# Substitutions in a minibinder against an archaeal Lon N-terminal domain-containing protein

The target was a Lon N-terminal domain-containing protein from Archaea.

Target sequence: MEDKLVIPLFVLPNGIFPTSEEPLRVFEPRYKQMLDDCILNELPFGYIAAKKPYSEIEGWSAPAEFGVLAQIENFTEQGSNLLFTAKGESRFKIKKIIPPALPAKMFEDVFPSVEELVEAYIDTNPNGKLYLRAEIELIDDLTGEIDEKRWKDFIISWSRYIIKVDFILKMSGLSEEDLLLILYNEFIPYDNTGLWNACLSILESHEEKQNALSSENAEEVMKLLEESLNQKFYKNNDFEMIIDEEE

Starting binder sequence: MPFPRYSGLSSTQRTAKRIARRQIRRLKRRGDPEDEDFLELLETLLSNLNAYDGESDDDYYPYVV

Predicted complex (target, then binder):
Amino acid sequence: MEDKLVIPLFVLPNGIFPTSEEPLRVFEPRYKQMLDDCILNELPFGYIAAKKPYSEIEGWSAPAEFGVLAQIENFTEQGSNLLFTAKGESRFKIKKIIPPALPAKMFEDVFPSVEELVEAYIDTNPNGKLYLRAEIELIDDLTGEIDEKRWKDFIISWSRYIIKVDFILKMSGLSEEDLLLILYNEFIPYDNTGLWNACLSILESHEEKQNALSSENAEEVMKLLEESLNQKFYKNNDFEMIIDEEE
Amino acid sequence: MPFPRYSGLSSTQRTAKRIARRQIRRLKRRGDPEDEDFLELLETLLSNLNAYDGESDDDYYPYVV
Repeated sequence: MEDKLVIPLFVLPNGIFPTSEEPLRVFEPRYKQMLDDCILNELPFGYIAAKKPYSEIEGWSAPAEFGVLAQIENFTEQGSNLLFTAKGESRFKIKKIIPPALPAKMFEDVFPSVEELVEAYIDTNPNGKLYLRAEIELIDDLTGEIDEKRWKDFIISWSRYIIKVDFILKMSGLSEEDLLLILYNEFIPYDNTGLWNACLSILESHEEKQNALSSENAEEVMKLLEESLNQKFYKNNDFEMIIDEEE
Repeated sequence: MPFPRYSGLSSTQRTAKRIARRQIRRLKRRGDPEDEDFLELLETLLSNLNAYDGESDDDYYPYVV
């Protein structure tokens, strides 16, 4: 008999990828309870984007289908805020959502303490939590690798694009050579960490990000990255064509 | 030519800051003196990008929840 894998969910507007490191500042009682539970039990939580189109579960933002397990690093307290870094690890797919013990409207007034909120449900729902949870299925690590020349060509193409079109060269006070060196050192040589880091840096739409998280092999992810960059070139080229046309 | 000003930060500007922060953290953890010039370059990039768009806790912490 296989046990079900149940994790807390941390639902945000945008998700992360494996190996991502995201700093977070938390003040909501539900996430304070979540962090206490995870730290006490040395357990990860699920970092996941909100579903699009937007929907709710008892007033709480519903999660997308795919997310990333995250470890809590560098935890500290600053007044009523909890600060930490989420370190992304294995990917997962949601199987079943377990709603919080209290509806979202309980959290719209002055922020009650975690203790006060727990007292509202504990006698009738002793296993309940203030945060969303899910039964999940872990997703195996990507198989395959990307040819180093293909990878390098892609990263250089993307790097030159963002330096040119986003005025980073002008704003940074650095030369193009220095900016290219910084970007080169982030992504070259190829490895799976670099592949996921490129997803975080380059993919823009919710659909692109969910497709990347659901991928089985490096080739699928690489194709998503190349298509995303091609879409950027196409949009920018159409913009330049409109500006340069004579009427 | 006037400099165009768009509402909010672009995704590439946020990416550049994230990359700089990540590399700075990595190099400081390693502590290799040979990295000092490169570390200064990264800190200059981050400082100048922050000055351009105004640094806030939201920029370092993309979400406050």

All structures and binding effects described here were computed, and none was measured.

## Trial 1: T12I

Thr12, in the binder's first helix, lay against target Ile162 and Asp166 and hydrogen-bonded to the latter. With T12I, predicted binding improved, and the variant became the incumbent. Ile12 gave up the hydrogen bond and packed against target Ile162 and Ile168. A larger nonpolar side chain probably suited these hydrophobic neighbors well enough to repay the lost bond.

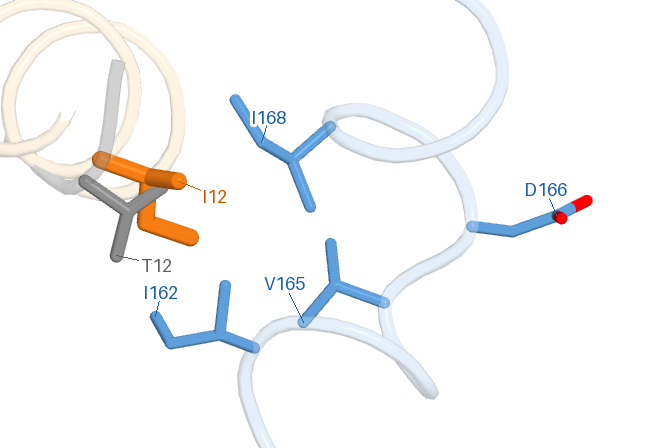
T12I beside target Ile162, Val165, Asp166 and Ile168, with the old side chain gray, the new one orange and target residues blue. Throughout, dashed lines are the polar contacts of just the one model drawn; the text follows the consensus of the predictions, so the two can differ.

## Trial 2: Y6R, I19S, L41I

Binder Tyr6 had no stable contact, Ile19 in the first helix touched target Glu186 and Phe187, and Leu41 in the second helix touched target Leu174, Asp178 and Ile182. Of the incumbent and this variant, the better predicted binder was the incumbent, by far. The variant could not be placed reliably on the target. Disturbing hydrophobic packing on both helices may have been responsible.

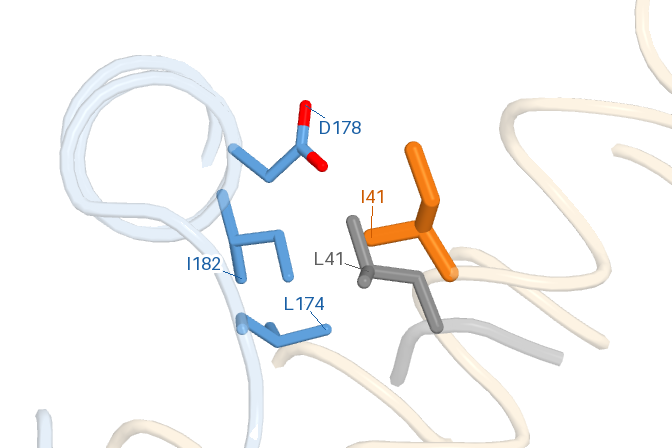
L41I with target Leu174, Asp178 and Ile182.

## Trial 3: F38L, Y52F, P62I

In the binder's second helix, Phe38 rested on target Leu181, Ile182 and Asn185, and Tyr52 on target Met171. Pro62, in the binder's C-terminal tail, met target Pro23. Our model suggested that these substitutions hindered recognition of the target. Leu38 only grazed the former partners, Phe52 kept its contact, and Ile62 moved to target Arg25. Leucine may have been too small to replace the ring, although that change was not isolated.

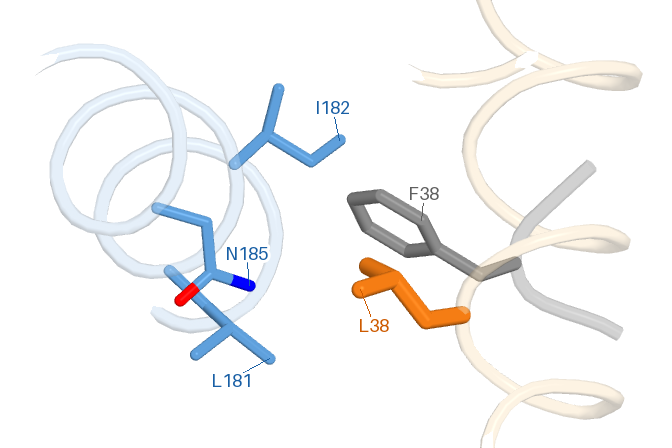
F38L with target Leu181, Ile182 and Asn185.

## Trial 4: L45M, N48V, Y60W

Binder Leu45 touched target Ser172, Leu174, Leu179 and Ile182. Binder Asn48 hydrogen-bonded to the backbone of target Ser172, and Tyr60 in the tail met target Pro23. The predicted effect on binding was strongly unfavorable. Met45 and Val48 repacked, reaching target Leu169 and Ile168 respectively, while Trp60 hardly reached Pro23. The lost hydrogen bond and looser tail may have contributed, as may several contacts lost from the binder's first helix.

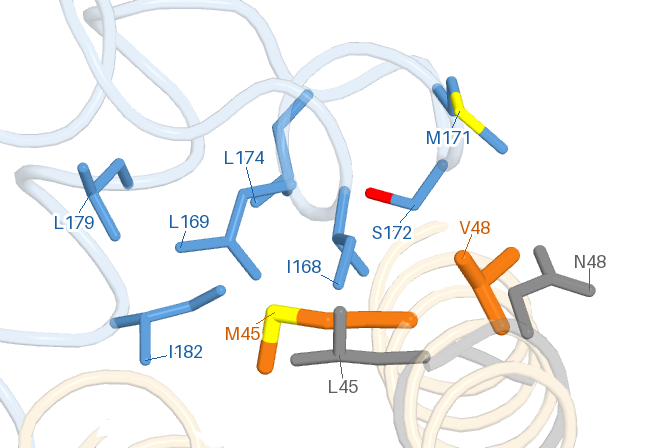
L45M and N48V among target Ile168, Leu169, Ser172, Leu174, Leu179 and Ile182.

## Trial 5: L9A, N48A, V65F

Binder Leu9 had no regular partner, and Asn48 bonded to target Ser172. The binder's last residue, Val65, packed against target Phe10, Val26 and Tyr31 and made backbone hydrogen bonds with Arg25, Phe27 and Glu28. With these substitutions, modelled binding weakened. Phe65 kept those bonds, Ala9 remained free, and Ala48 only brushed target Ile168. Binder Leu45 also lost much of its packing, so a loosened second helix was a plausible cause.

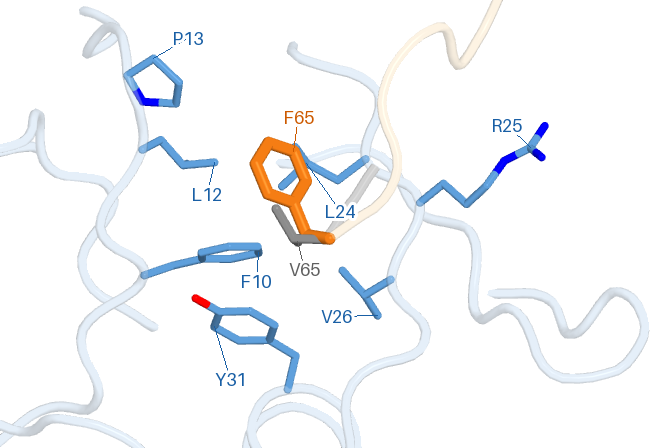
V65F with target Phe10, Leu12, Leu24, Arg25, Val26 and Tyr31.

## Trial 6: Y6R, L9A, V65F

Tyr6 and Leu9, in the binder's N-terminal loop, lacked stable contacts, while Val65 sat against target Phe10, Val26 and Tyr31. Between the incumbent and the variant, neither was clearly the better predicted binder, so the incumbent stayed. Arg6 skimmed target Asn14, and Phe65 added target Leu12 as binder Tyr63 lost its packing on Leu12 and Leu24. The larger terminal side chain seemed to trade one contact for others.

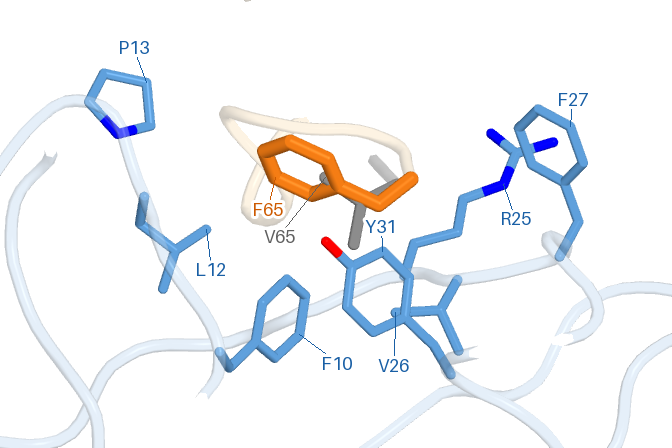
V65F with target Phe10, Leu12, Val26, Phe27 and Tyr31.

## Trial 7: Q13V, Y61L, V64D

Binder Gln13 touched target Met171. In the tail, Tyr61 covered target Pro23, Leu24 and Leu83, and Val64 met target Arg25 and Phe27. Our model suggested that the combination greatly hindered recognition. Val13 and Leu61 made only glancing contacts, while Asp64 formed a salt bridge with Arg25 and stayed against Phe27. The new charge pair apparently could not make up for the lost packing.

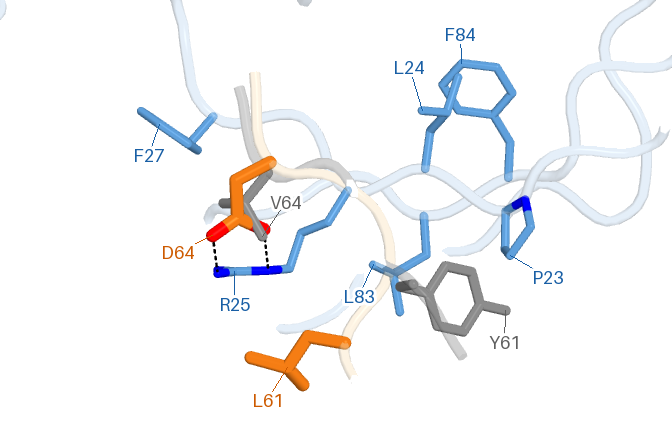
Y61L and V64D with target Pro23, Leu24, Arg25, Phe27 and Leu83.

## Trial 8: F38Y, N48A, V65D

Binder Phe38 lay on target Leu181, Ile182 and Asn185, Asn48 bonded to target Ser172, and Val65 paired with the target backbone at Arg25, Phe27 and Glu28. The computed effect was favorable, and all three substitutions were carried forward in the new incumbent.

Tyr38 kept the ring's packing and added a hydrogen bond to Asn185. Ala48 fitted against target Met171 and Ser172. Asp65 touched Phe27, but lost the backbone bonds and sat near the like-charged Glu28. The tyrosine hydroxyl offered the simplest explanation, though the gain could not be assigned to any one substitution.

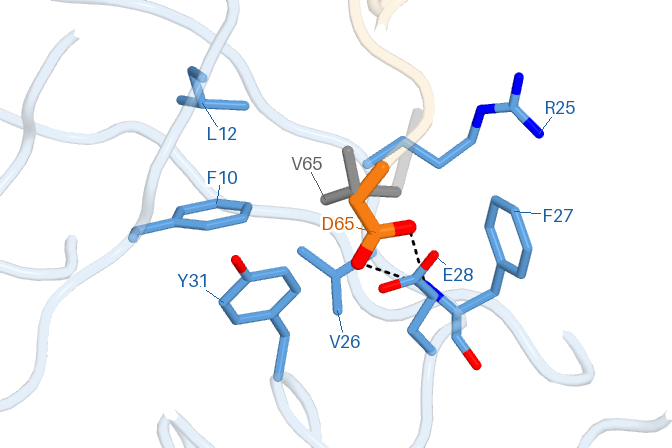
V65D with target Phe10, Arg25, Val26, Phe27, Glu28 and Tyr31.

## Trial 9: Y52G

In the new incumbent, Tyr52 packed against target Phe167 and Met171. With Y52G, predicted binding weakened sharply. Gly52 made no lasting contact, and binder Leu45 and Leu49 lost their hold on target Ile168 and Met171 respectively. The ring probably anchored this end of the second helix, and glycine's flexibility may also have destabilized the helix itself.

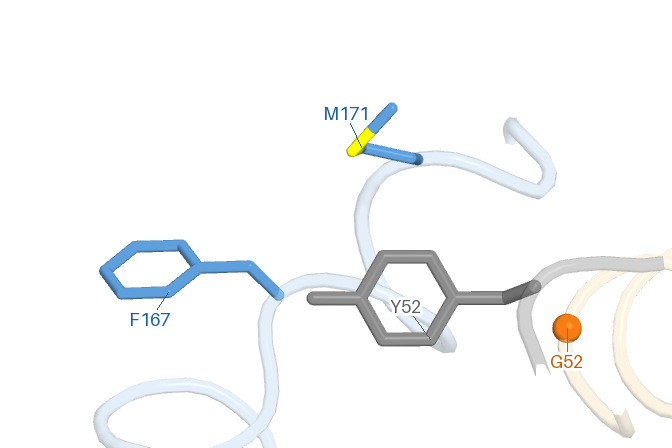
Y52G with target Phe167 and Met171.

## Trial 10: P4W, S10T, Y52G

Binder Pro4 had no stable partner, Ser10 hydrogen-bonded to target Asp166, and Tyr52 covered target Phe167 and Met171. Of the two designs, the incumbent was predicted to bind far better. The variant shifted on the target, with Trp4 reaching target Pro13, Thr10 keeping the hydrogen bond and Gly52 scarcely touching target Ile168. The added loop contact apparently did not compensate for removing the tyrosine.

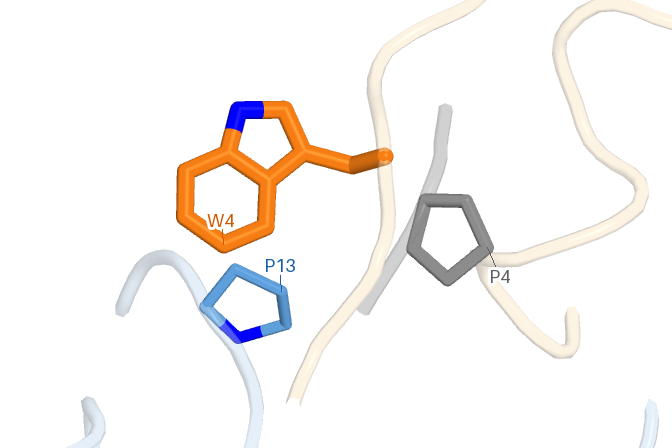
P4W with target Pro13.

## Trial 11: Q13R

Gln13, in the binder's first helix, hydrogen-bonded to target Asp166 and also lay against Met171. Our model suggested that Q13R severely hindered recognition. Arg13 kept the methionine contact but formed no salt bridge with the aspartate. The binder shifted, and its Ser10 also lost its bond to Asp166. Arginine was probably too long for this hydrogen-bonding arrangement, despite its complementary charge.

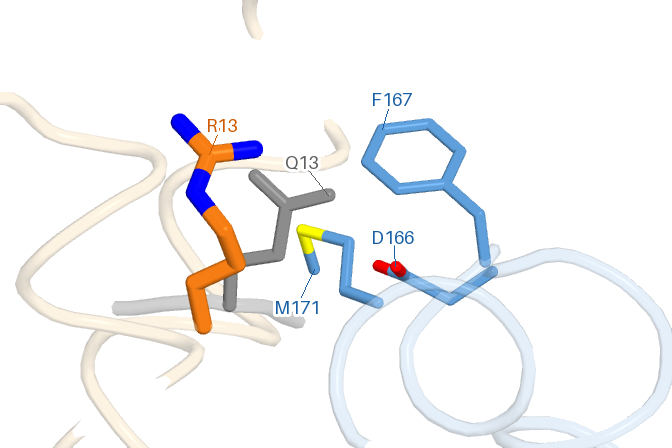
Q13R with target Asp166, Phe167 and Met171.

## Trial 12: R22H, Y52G, D53T

Binder Arg22 formed a salt bridge with target Glu186, Tyr52 rested on target Phe167 and Met171, and binder Asp53 had no consistent contact. The prediction for this set was unfavorable. In a shifted pose, His22 hydrogen-bonded to Glu186, while Gly52 and Thr53 only grazed target Ile168. The missing ring was again a likely cause. The contacts did not clearly explain why the loss was milder than with Y52G alone.

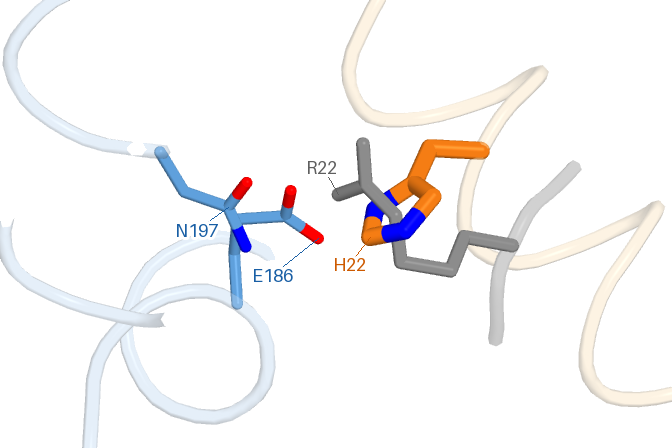
R22H with target Glu186 and Asn197.

## Trial 13: F3L, Y38F, Y61F

Binder Phe3 lay on target Leu12 and Pro13, Tyr38 bonded to target Asn185, and Tyr61 covered target Pro23, Leu24 and Arg25. With these substitutions, computed binding weakened greatly. Leu3 lost contact and Phe38 no longer engaged Asn185, whereas Phe61 kept its partners and added target Leu83. This pointed to binder positions 3 and 38, without separating their effects.

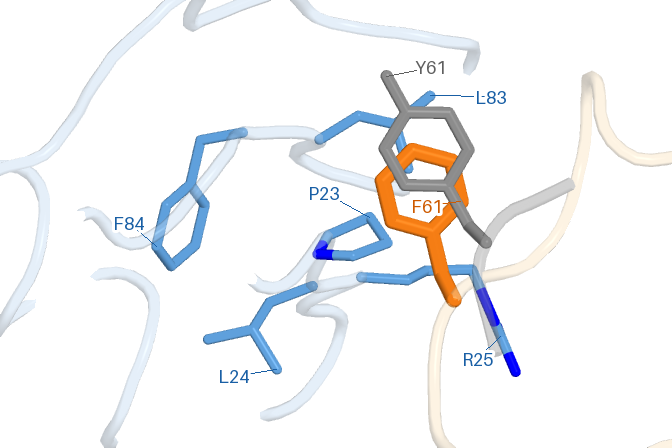
Y61F with target Pro23, Leu24, Arg25, Leu83 and Phe84.

## Trial 14: S11P

Ser11, at the start of the binder's first helix, made no persistent contact with the target. Of the incumbent and the S11P variant, the better predicted binder was the incumbent. Pro11 also lacked a partner, but the pose moved, breaking the salt bridge from binder Arg18 to target Glu22 and some second-helix packing. Proline's constrained backbone may have altered how the helices were presented.

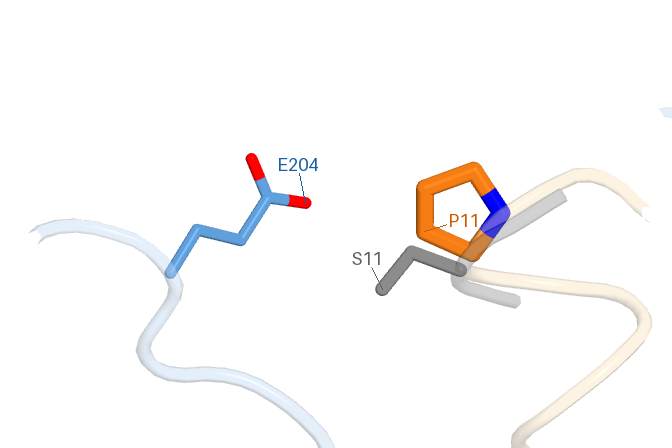
S11P with target Glu204.

## Trial 15: I12T, Y38F, D65V

Binder Ile12 touched target Ile162 and Asp166, Tyr38 bonded to target Asn185, and Asp65 lay against target Phe27. Our model suggested that restoring these three starting residues strongly hindered recognition. Thr12 regained its bond to Asp166 and Val65 its backbone pairing, while Phe38 lost the bond to Asn185. The result implied that at least one of the replaced residues mattered more than the recovered hydrogen bonds.

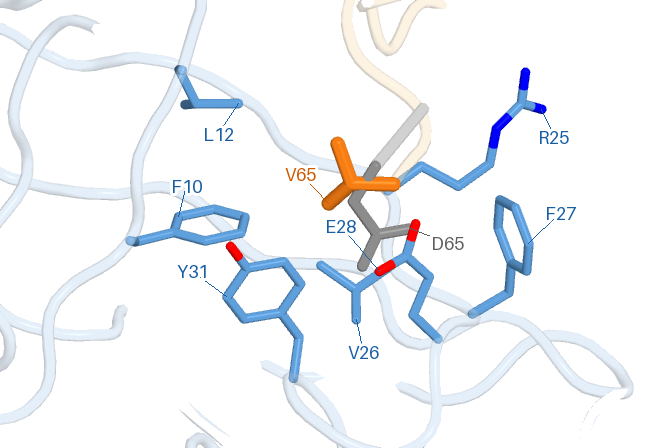
D65V with target Phe10, Arg25, Val26, Phe27, Glu28 and Tyr31.

## Trial 16: R18Y, L45K, Y63F

Binder Arg18 formed a salt bridge with target Glu22, Leu45 packed against target Ile168 and Leu174, and Tyr63 touched target Leu24. The modelled effect was highly unfavorable. No dependable pose emerged, so the new contacts were unknown. Placing a charged lysine against a hydrophobic patch and removing a salt bridge were both plausible causes.

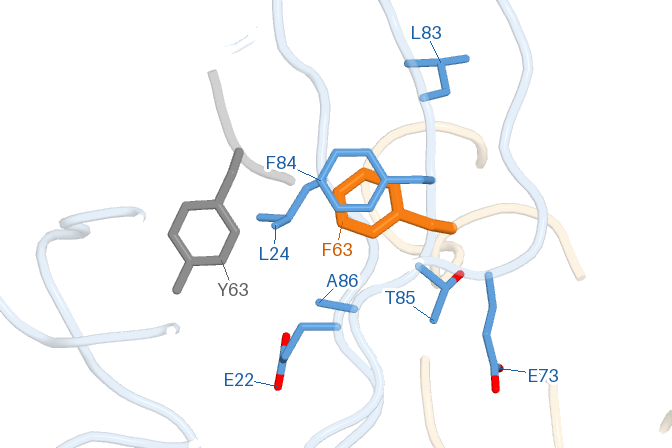
Y63F, with the variant laid onto the earlier design's pose, near target Glu22, Leu24, Leu83 and Phe84.

## Trial 17: P2A

Pro2, near the binder's N terminus, had no stable contact with the target. With P2A, predicted binding held about steady, and the incumbent was kept. Ala2 found no partner either, which suggested that this position contributed little to the interface.

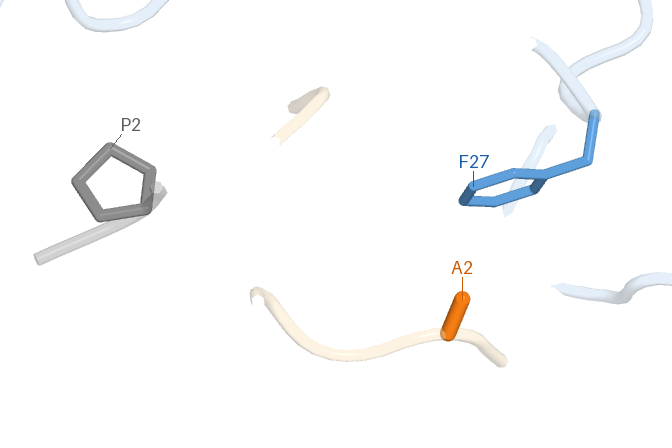
P2A, with the old binder laid onto the new pose, shown with target Phe27.

## Trial 18: F3H, R22F, Y52F

Binder Phe3 rested on target Leu12 and Pro13, Arg22 paired with target Glu186, and Tyr52 met target Phe167 and Met171. Of the two designs, the incumbent was expected to be much the better binder. The variant's position on the target was uncertain. Phenylalanine could not preserve the salt bridge, and histidine may have been too polar for the leucine and proline, but neither explanation was tested alone.

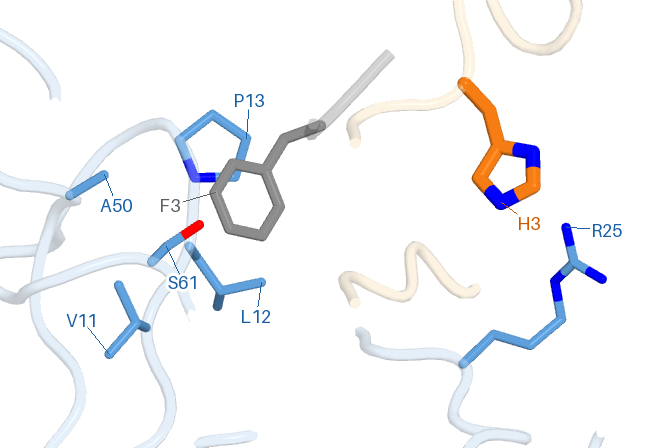
F3H, with the variant laid onto the earlier design's pose, near target Val11, Leu12, Pro13 and Arg25.

## Final design

The best design came from trial 8 and carried T12I, F38Y, N48A and V65D. It was predicted to bind far better than the starting design, with a confidently modelled interface.

Final binder sequence: MPFPRYSGLSSIQRTAKRIARRQIRRLKRRGDPEDEDYLELLETLLSALNAYDGESDDDYYPYVD

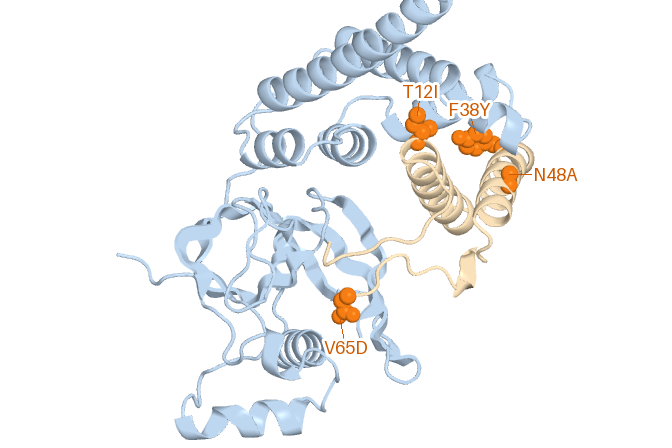
The whole final complex, with the target pale blue, the binder pale orange and side chains that differ from the start as orange spheres.

## What the target wants from a binder

The predictions favored two helices that combined hydrophobic packing with well-placed polar groups. Single substitutions gave the clearest evidence: isoleucine at binder position 12 against target Ile162, glutamine at 13 bonding to target Asp166, and tyrosine rather than glycine at 52 over target Phe167 and Met171.

Combined substitutions gave less certain support for tyrosine at binder position 38 beside target Asn185, nonpolar residues at 19, 41 and 45, and arginines at 18 and 22 facing target Glu22 and Glu186. In the binder's loops, they favored aromatic rings at 3, against target Leu12 and Pro13, and at 61, against target Pro23 to Arg25. Binder Ala48 and Asp65 were compatible with the best design, but their individual value remained unknown.

The predictions argued against glycine at binder position 52, arginine at 13, proline at 11, and combinations that shrank contacting aromatic rings or made hydrophobic contact positions polar. An extra salt bridge or hydrogen bond did not by itself ensure better predicted binding when packing was lost elsewhere.